An aspartate in a short loop between two helices marked the centre of this site, where the starting antibody Fv met it with both its heavy chain (HC) and its light chain (LC). The target was an HPr-rel-A system PqqD family protein from Bacteroidia, or possibly one domain of it.

Target: MRIRKNIAVSEEGFLFNPTTGDSFSTNSTGALIIRLLKQDKTLPEIASELCDEYDADRLLVERDLEEFASLLKEYSVLD

Starting design: VH: EVQLVESGGGVVQPGRSLRLSCAASEFTLGDYNMHWVRQAPGKGLEWVALIKDDTGKKYYADSVKGRFTISRDNSKNTLYLQMNSLRAEDTAVYYCARLYVIRITNGPAEDVWGQGTTVTVSS VL: EIVMTQSPAFMSATPGDKVNISCKASQDVGYKLNWYQQKPGEAAIFIIQEVSYRIPGISPRFSGSGYGTDFTLTINNIESEDAAYYFCLQFKNHRYTFGGGTKVEIK

Co-folded model of the target and the binder:
């Protein structure tokens, strides 16, 4: 999955879709996930980086990533 | 219901050893990062140790490094803390915990703590 | 090791007050600081993630601010149910340090 190239992302996790006019906020971790998606990282690769960086639990990170991907789809942020 | 139950606490003399155990129920302990945290009488919480779910890598507070060893036995679904060269300042209630350090989405964060086991180190 | 210095250790507040609790880190921890609430006889509750992200279900009276070494938890319009022990937790580089805690009493 991929983030659309025109999506604006702040360092603190604010997203703006200029095509729809929609915006939403995430935390700094969500902003990191979006940057990794823009680098064509897969969800499994992103999960591994989060587990390493934050000592997060793999099962919980994978669940959270699925929820986050659904949110990005809802706001038309994905290609 | 998920639970953590600690055991193995007691009264010991300085320089001696104890092994604490933490039995997990209703979840597979090896799938999660697991922590030991302690609280001395009248004091705040002090993080002691972490064992990672994915790598099994271990991390320790400076106050216990070289003396304490965290480990787990996945066949028994049990976490351990081996405490060697005990000192009076190690006197505390010891908790095992599954800590939810970070949340990506808007969902409830749910830490799991045991009820604790008391270690008293005195001459 | 990163030391967290939390102040004050104790405070007494009147309902409706604005309360500030400070945590200061001995080294730069960026945004890797969480806040917790613990009521007597209960497990600790996660209230603020990464300085300022309020956990869903937590009252909007709670907010957090700061970056790097200086952090503040603010409770606006404090209520009697907010009487609790509050502490911060830094989690940089696989190491965890709790603040010493602040006991908040409501008069």
């Amino acid at each position: 999955m991929r983030i659309r190239k025109n999506i604006a992302v702040s360092e603190e996790g604010f997203l703006f879709n200029p095509t729809t006019g929609d915006s939403f906020s995430t935390n700094s971790t969500g902003a990191l996930i979006i940057r990794l998606l823009k680098q064509d990282k897969t969800l499994p690769e992103i999960a591994s980086e989060l587990c390493d960086e934050y000592d997060a639990d793999r099962l919980l990170v994978e669940r959270d990533l699925e929820e986050f991907a659904s949110l990005l789809k809802e706001y038309s942020v994905l290609d | 219901e998920v639970q953590l139950v600690e055991s193995g606490g007691g009264v010991v003399q300085p320089g001696r050893s104890l092994r604490l155990s933490c039995a997990a129920s209703e979840f597979t302990l090896g799938d999660y990062n697991m922590h030991w945290v302690r609280q001395a009488p009248g004091k705040g919480l002090e993080w002691v140790a972490l064992i990672k779910d994915d790598t099994g890598k271990k991390y320790y507070a400076d106050s216990v490094k070289g003396r304490f060893t965290i480990s787990r036995d996945n066949s028994k679904n049990t976490l351990y803390l081996q405490m060697n060269s005990l000192r009076a300042e190690d006197t505390a209630v010891y908790y095992c915990a599954r800590l939810y350090v970070i949340r990506i989405t808007n969902g409830p964060a749910e830490d799991v703590w045991g009820q604790g086991t008391t270690v008293t180190v005195s001459s | 090791e990163i030391v967290m210095t939390q102040s004050p250790a104790f405070m007494s507040a009147t309902p409706g007050d604005k309360v500030n609790i400070s945590c200061k880190a001995s080294q730069d921890v960026g945004y890797k600081l969480n806040w917790y609430q613990q009521k007597p006889g209960e497990a600790a509750i996660f209230i603020i993630q990464e300085v300022s992200y309020r956990i869903p279900g937590i009252s909007p009276r709670f907010s957090g601010s700061g970056y790097g070494t200086d952090f503040t938890l603010t409770i606006n319009n404090i209520e009697s149910e907010d009487a609790a022990y509050y502490f911060c937790l830094q989690f940089k580089n696989h190491r965890y340090t709790f603040g010493g805690g602040t006991k908040v009493e409501i008069k």

All structures and outcomes here were computed, and none was confirmed by experiment. Antibody positions are numbered sequentially along each chain, and residues without an HC or LC label belong to the target.

That aspartate, Asp55, formed a salt bridge with HC Lys52 and hydrogen bonds with LC His94 and LC Tyr96. CDR-H3 lay along the following helix, from Leu60 to Phe68.

Trial 1 made the substitution HC G107S, which was predicted to be harmless but no improvement. The CDR-H3 glycine had no stable contact, whereas serine hydrogen-bonded to Glu67. That residue already had a partner in HC Thr105, so another may have added little. The starting design was kept.

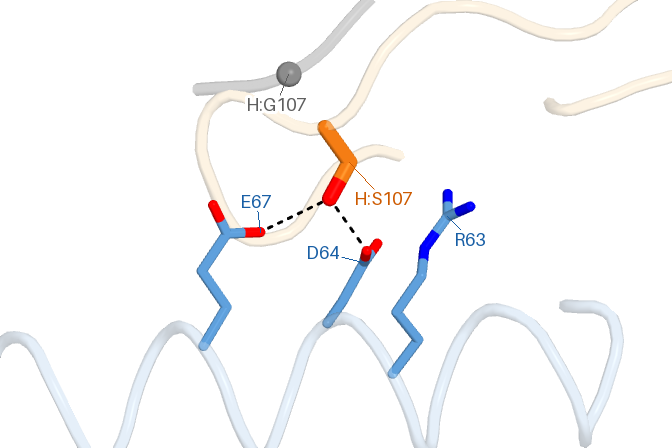
HC G107S near target Arg63, Asp64 and Glu67, with the old side chain gray, the new one orange and target residues blue. Each close-up shows one of several predicted models, with close polar atoms joined by dashes; only those that persist from model to model count as bonds in the text.

Trial 2 combined HC Y100F, LC F91Y and LC Y96D, and underperformed in silico. The original residues had rested against Leu60, rested against Tyr54 and bonded to Asp55, respectively. The variant could not be placed reliably. A carboxylate beside Asp55 may have been repelled, but the substitutions were not separated.

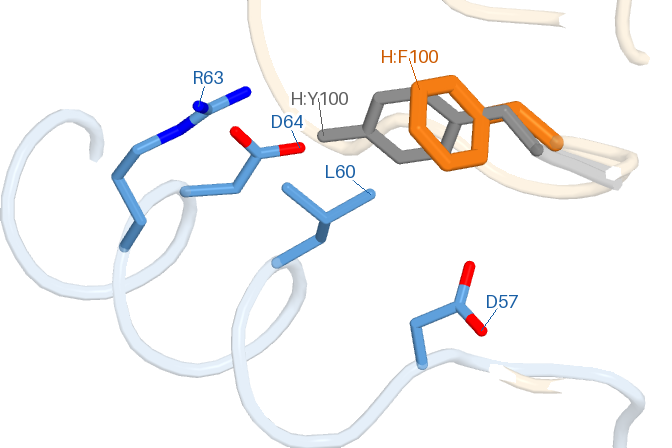
HC Y100F with target Asp57, Leu60, Arg63 and Asp64.

In trial 3, HC Y100I outperformed the starting design in silico. Both side chains lay against Leu60, so this CDR-H3 contact did not need a ring. LC His94 gained a hydrogen bond to the Asp52 backbone, and HC Arg103 no longer sat close to the like-charged Arg63. A compact hydrophobe may have let the loop settle better. This became the best design so far.

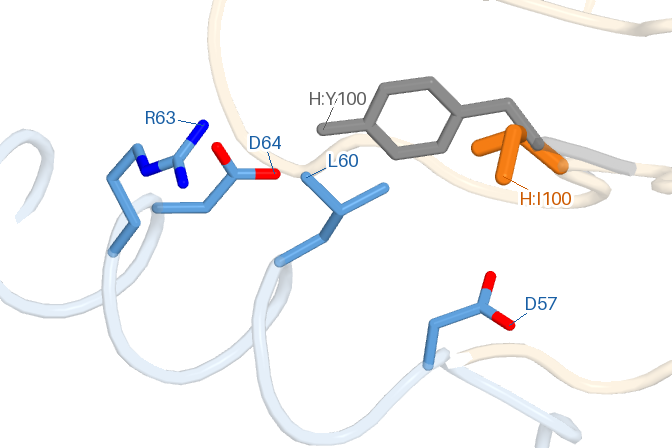
HC Y100I with target Asp57, Leu60, Arg63 and Asp64.

HC N33Y, HC R103K and HC I104K, tested together in trial 4, were predicted to be very harmful. HC Asn33 had bonded to the Asp55 backbone, HC Arg103 had paired with Asp64, and HC Ile104 had nestled among Ile33, Leu50, Leu65 and Phe68. No dependable binding mode emerged. Burying lysine in that greasy patch was a plausible cost, though any of the substitutions could have contributed.

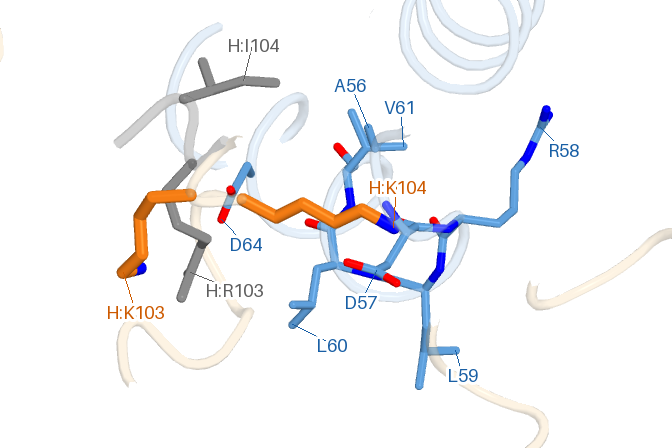
HC I104K and HC R103K, overlaid on the earlier pose, with the target stretch from Ala56 to Val61 and Asp64.

Trial 5 introduced HC D54L, LC E50S and LC Y96R, and underperformed badly in silico. The leucine lay against Arg58, where the aspartate had only grazed Cys51, and the arginine formed a salt bridge with Asp55. However, the serine lost the glutamate's hydrogen bonds to Ser28 and Thr29, and HC Lys52 and LC His94 lost their bonds to the target backbone. The new contacts apparently failed to compensate.

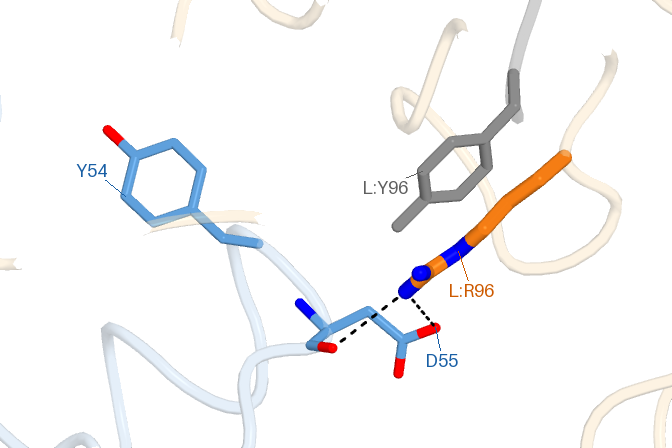
LC Y96R with target Tyr54 and Asp55.

For trial 6, HC D53S, HC I100L and LC H94E were jointly predicted to be very harmful. The old residues had bonded to the Arg58 backbone, touched Leu60, and bonded to Asp52 and Asp55, respectively. The variant's position was uncertain. Glutamate facing these aspartates was a likely liability, although it was not tested alone.

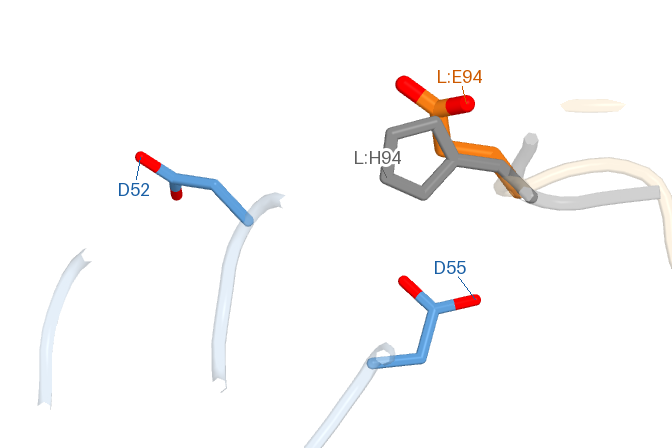
LC H94E, overlaid on the earlier pose, with target Asp52 and Asp55.

Trial 7, HC I102Y, outperformed the best design so far in silico and replaced it. Isoleucine had touched Tyr54 and Ala56, and tyrosine kept both while reaching Thr29 and Leu50. LC Phe91 also regained contact with Tyr54. The larger ring probably filled the space between the target's helices more fully, outweighing lost hydrogen bonds to Asn27 and Ser28.

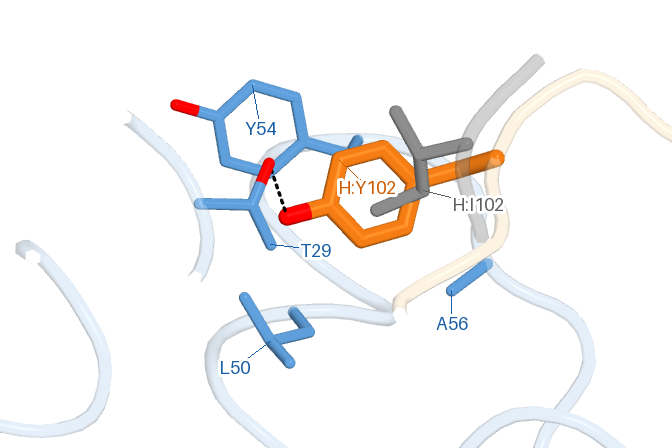
HC I102Y with target Thr29, Leu50, Tyr54 and Ala56.

With HC I104W, HC T105R and LC Y96N, trial 8 underperformed by a wide margin in silico. The isoleucine had filled the hydrophobic patch, the threonine had bonded to Asp64 and Glu67, and the tyrosine had bonded to Asp55. No trustworthy complex was obtained. Bulkier residues may have crowded the helix, but the change opposite Asp55 could equally have been responsible.

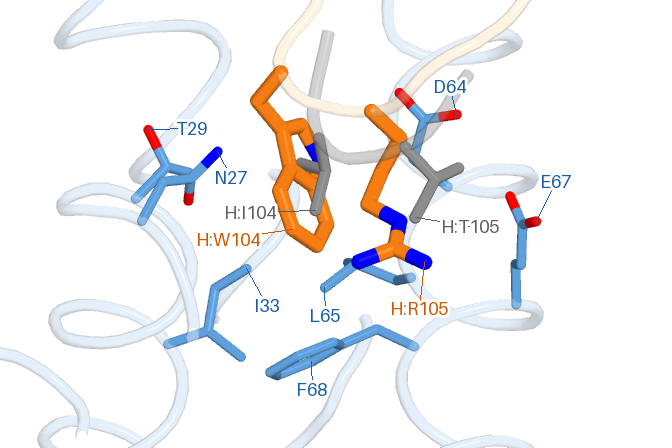
HC I104W and HC T105R with target residues including Ile33, Asp64, Glu67 and Phe68.

Trial 9 tested LC Y96W alone, and it was predicted to be very harmful. Like tyrosine, tryptophan hydrogen-bonded to Asp55 from CDR-L3. Elsewhere, HC Asn33 gained a bond to the Ala56 backbone and HC Ile104 lost contact with Val61. These small shifts did not explain so large a drop.

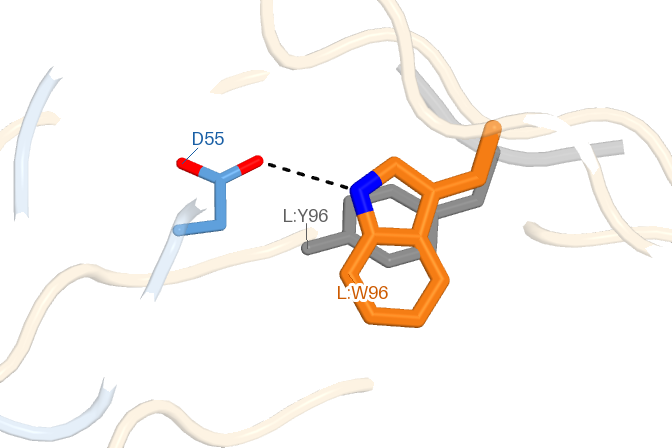
LC Y96W with target Asp55.

LC H94V, in trial 10, severely underperformed in silico. The CDR-L3 histidine had both pressed against Asp55 and hydrogen-bonded to it, while the valine variant had no well-defined placement. Valine's side chain cannot form that bond, which suggested that this position needed a suitable donor for the carboxylate.

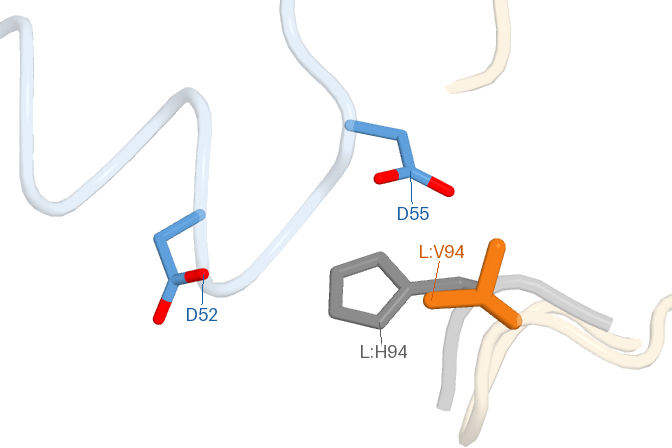
LC H94V, overlaid on the earlier pose, with target Asp52 and Asp55.

In trial 11, LC Y96R by itself was predicted to be strongly harmful. Arginine again replaced tyrosine's hydrogen bond with a salt bridge to Asp55 and a bond to its backbone. Meanwhile HC Lys52 let go of the Cys51 backbone, HC Tyr102 of Leu50, and HC Ile104 of Phe68. Since HC Lys52 already paired with Asp55, another long cation may have disturbed the fit more than it helped.

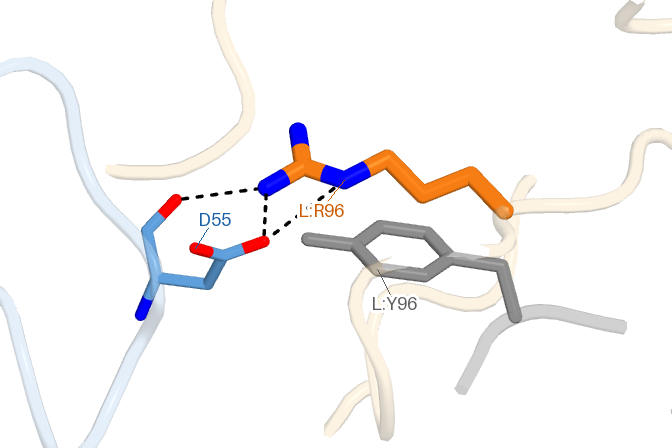
LC Y96R with target Asp55.

Trial 12 tried LC Y96G, which underperformed in silico. Glycine gave up the bond to Asp55, and the contacts of LC Phe91 with Tyr54 and HC Ile104 with Phe68 also disappeared. Even so, removing the side chain cost less than arginine or tryptophan had, perhaps because a gap was easier to accommodate than a poor fit.

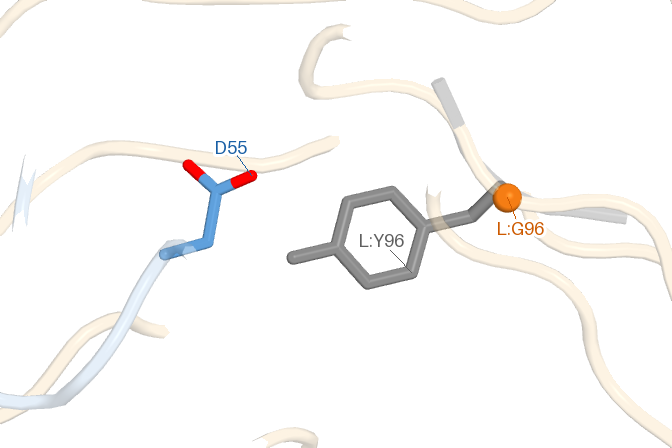
LC Y96G with target Asp55.

Trial 13 paired HC Y32K with LC Y96W and outperformed the best design so far in silico. In CDR-H1, lysine kept tyrosine's contact with Asp57 but not with Leu60, and HC Arg98 gained a salt bridge to Asp57. The tryptophan bonded to Asp55 and lay against it. Because LC Y96W alone had been harmful in this same background, the recovery pointed to HC Y32K, possibly through more positive charge around Asp57. Both substitutions were carried forward.

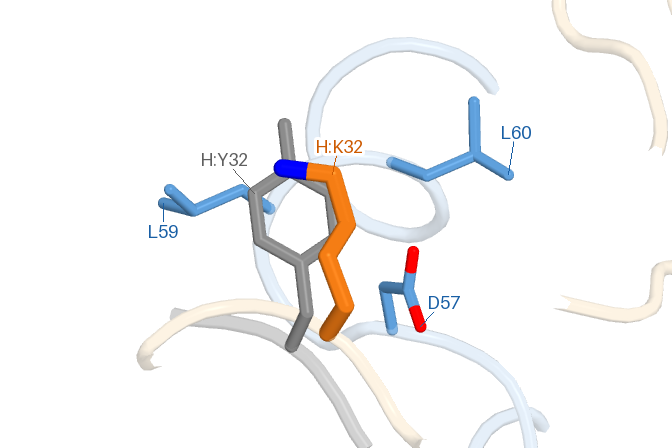
HC Y32K with target Asp57, Leu59 and Leu60.

Together, HC I104L, HC T105S and HC G107S were predicted to be helpful in trial 14, and all were retained. Leucine kept isoleucine's contacts with Thr29, Asp64 and Phe68 but lost Gly30. HC Ser105 kept threonine's bond to Glu67 but not to Asp64. Where glycine had only brushed Arg63, HC Ser107 bonded to it through its backbone, and the HC Asn106 backbone now bonded to Glu67. The loop seemed better seated on the helix, though no single substitution could be credited.

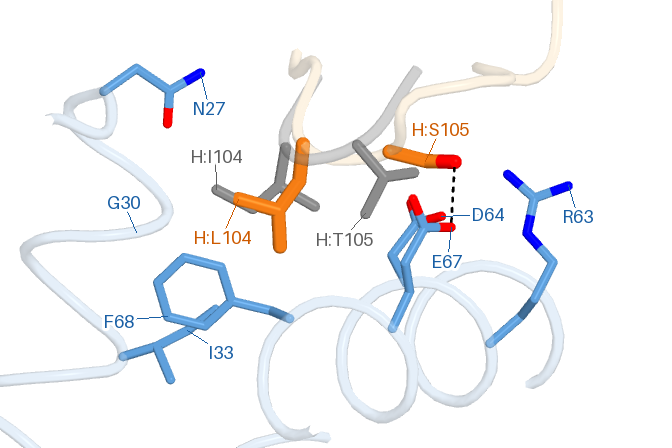
HC I104L and HC T105S with target residues including Gly30, Asp64, Glu67 and Phe68.

Trial 15 applied the reversion HC K32Y, which was predicted to be very harmful. Tyrosine touched Asp57 and recovered Leu60, and HC Arg103 paired with Asp64 again, but the salt bridge from HC Arg98 to Asp57 vanished. This supported the inference that positive charge around Asp57 mattered more than the extra packing, at least with LC Trp96 present.

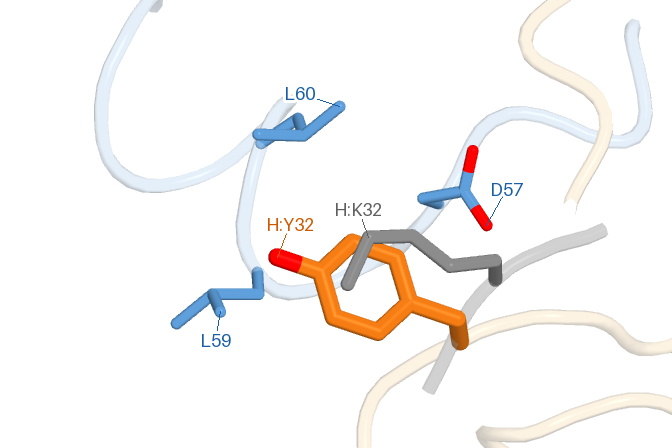
HC K32Y with target Asp57, Leu59 and Leu60.

In trial 16, HC Y102L greatly underperformed in silico. Leucine still touched Thr29, Tyr54 and Ala56, but it lost the tyrosine's contact with Val61 and the hydrogen bond it had by then formed with Asp64. HC Leu104 also left Phe68. As with the original isoleucine, an aliphatic side chain seemed too short to span this space.

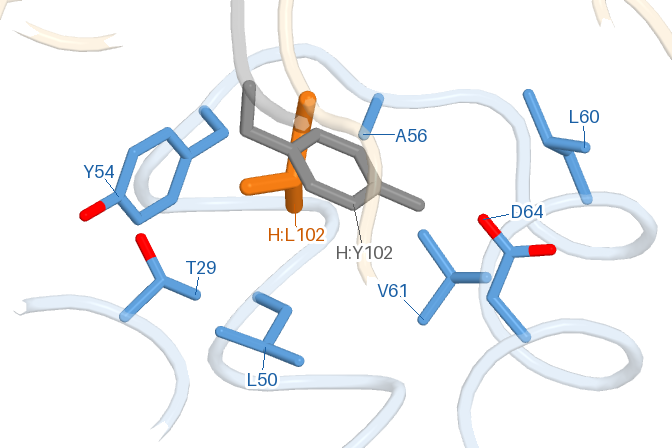
HC Y102L with target residues including Thr29, Tyr54, Ala56, Val61 and Asp64.

The best design overall came from trial 14 and carried HC Y32K, Y100I, I102Y, I104L, T105S and G107S, plus LC Y96W. It far outperformed the starting design in silico, and its interface was predicted with confidence.

Final design: VH: EVQLVESGGGVVQPGRSLRLSCAASEFTLGDKNMHWVRQAPGKGLEWVALIKDDTGKKYYADSVKGRFTISRDNSKNTLYLQMNSLRAEDTAVYYCARLIVYRLSNSPAEDVWGQGTTVTVSS VL: EIVMTQSPAFMSATPGDKVNISCKASQDVGYKLNWYQQKPGEAAIFIIQEVSYRIPGISPRFSGSGYGTDFTLTINNIESEDAAYYFCLQFKNHRWTFGGGTKVEIK

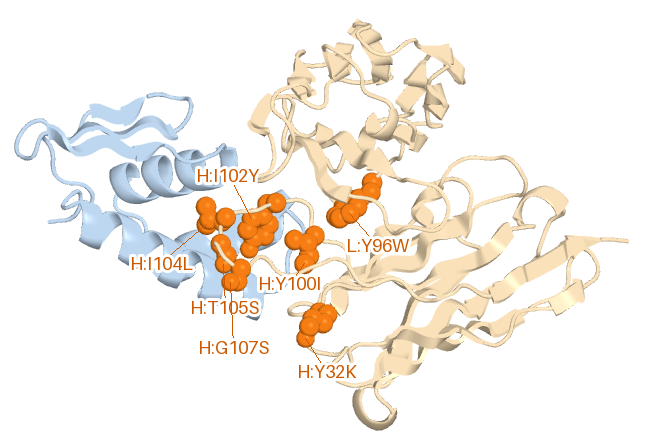
The whole final complex, with the target pale blue, the binder pale orange and side chains that differ from the start as orange spheres.

The predictions favored surrounding Asp55 with lysine at HC 52, histidine at LC 94 and an aromatic hydrogen-bond donor at LC 96, where tryptophan succeeded only alongside HC Lys32. That lysine and HC Arg98 supplied positive charge near Asp57. In CDR-H3, they favored isoleucine at HC 100 against Leu60 and tyrosine at HC 102, reaching from Tyr54 to Asp64. The best design also had a medium aliphatic residue at HC 104 against Phe68 and a small hydroxyl residue at HC 105 facing Glu67.

The predictions argued against valine at LC 94, arginine or glycine at LC 96, leucine at HC 102, and pairing HC Tyr32 with LC Trp96. Acidic residues facing Asp55, and lysine or tryptophan at HC 104, also looked unfavorable, although they were tested only in combinations.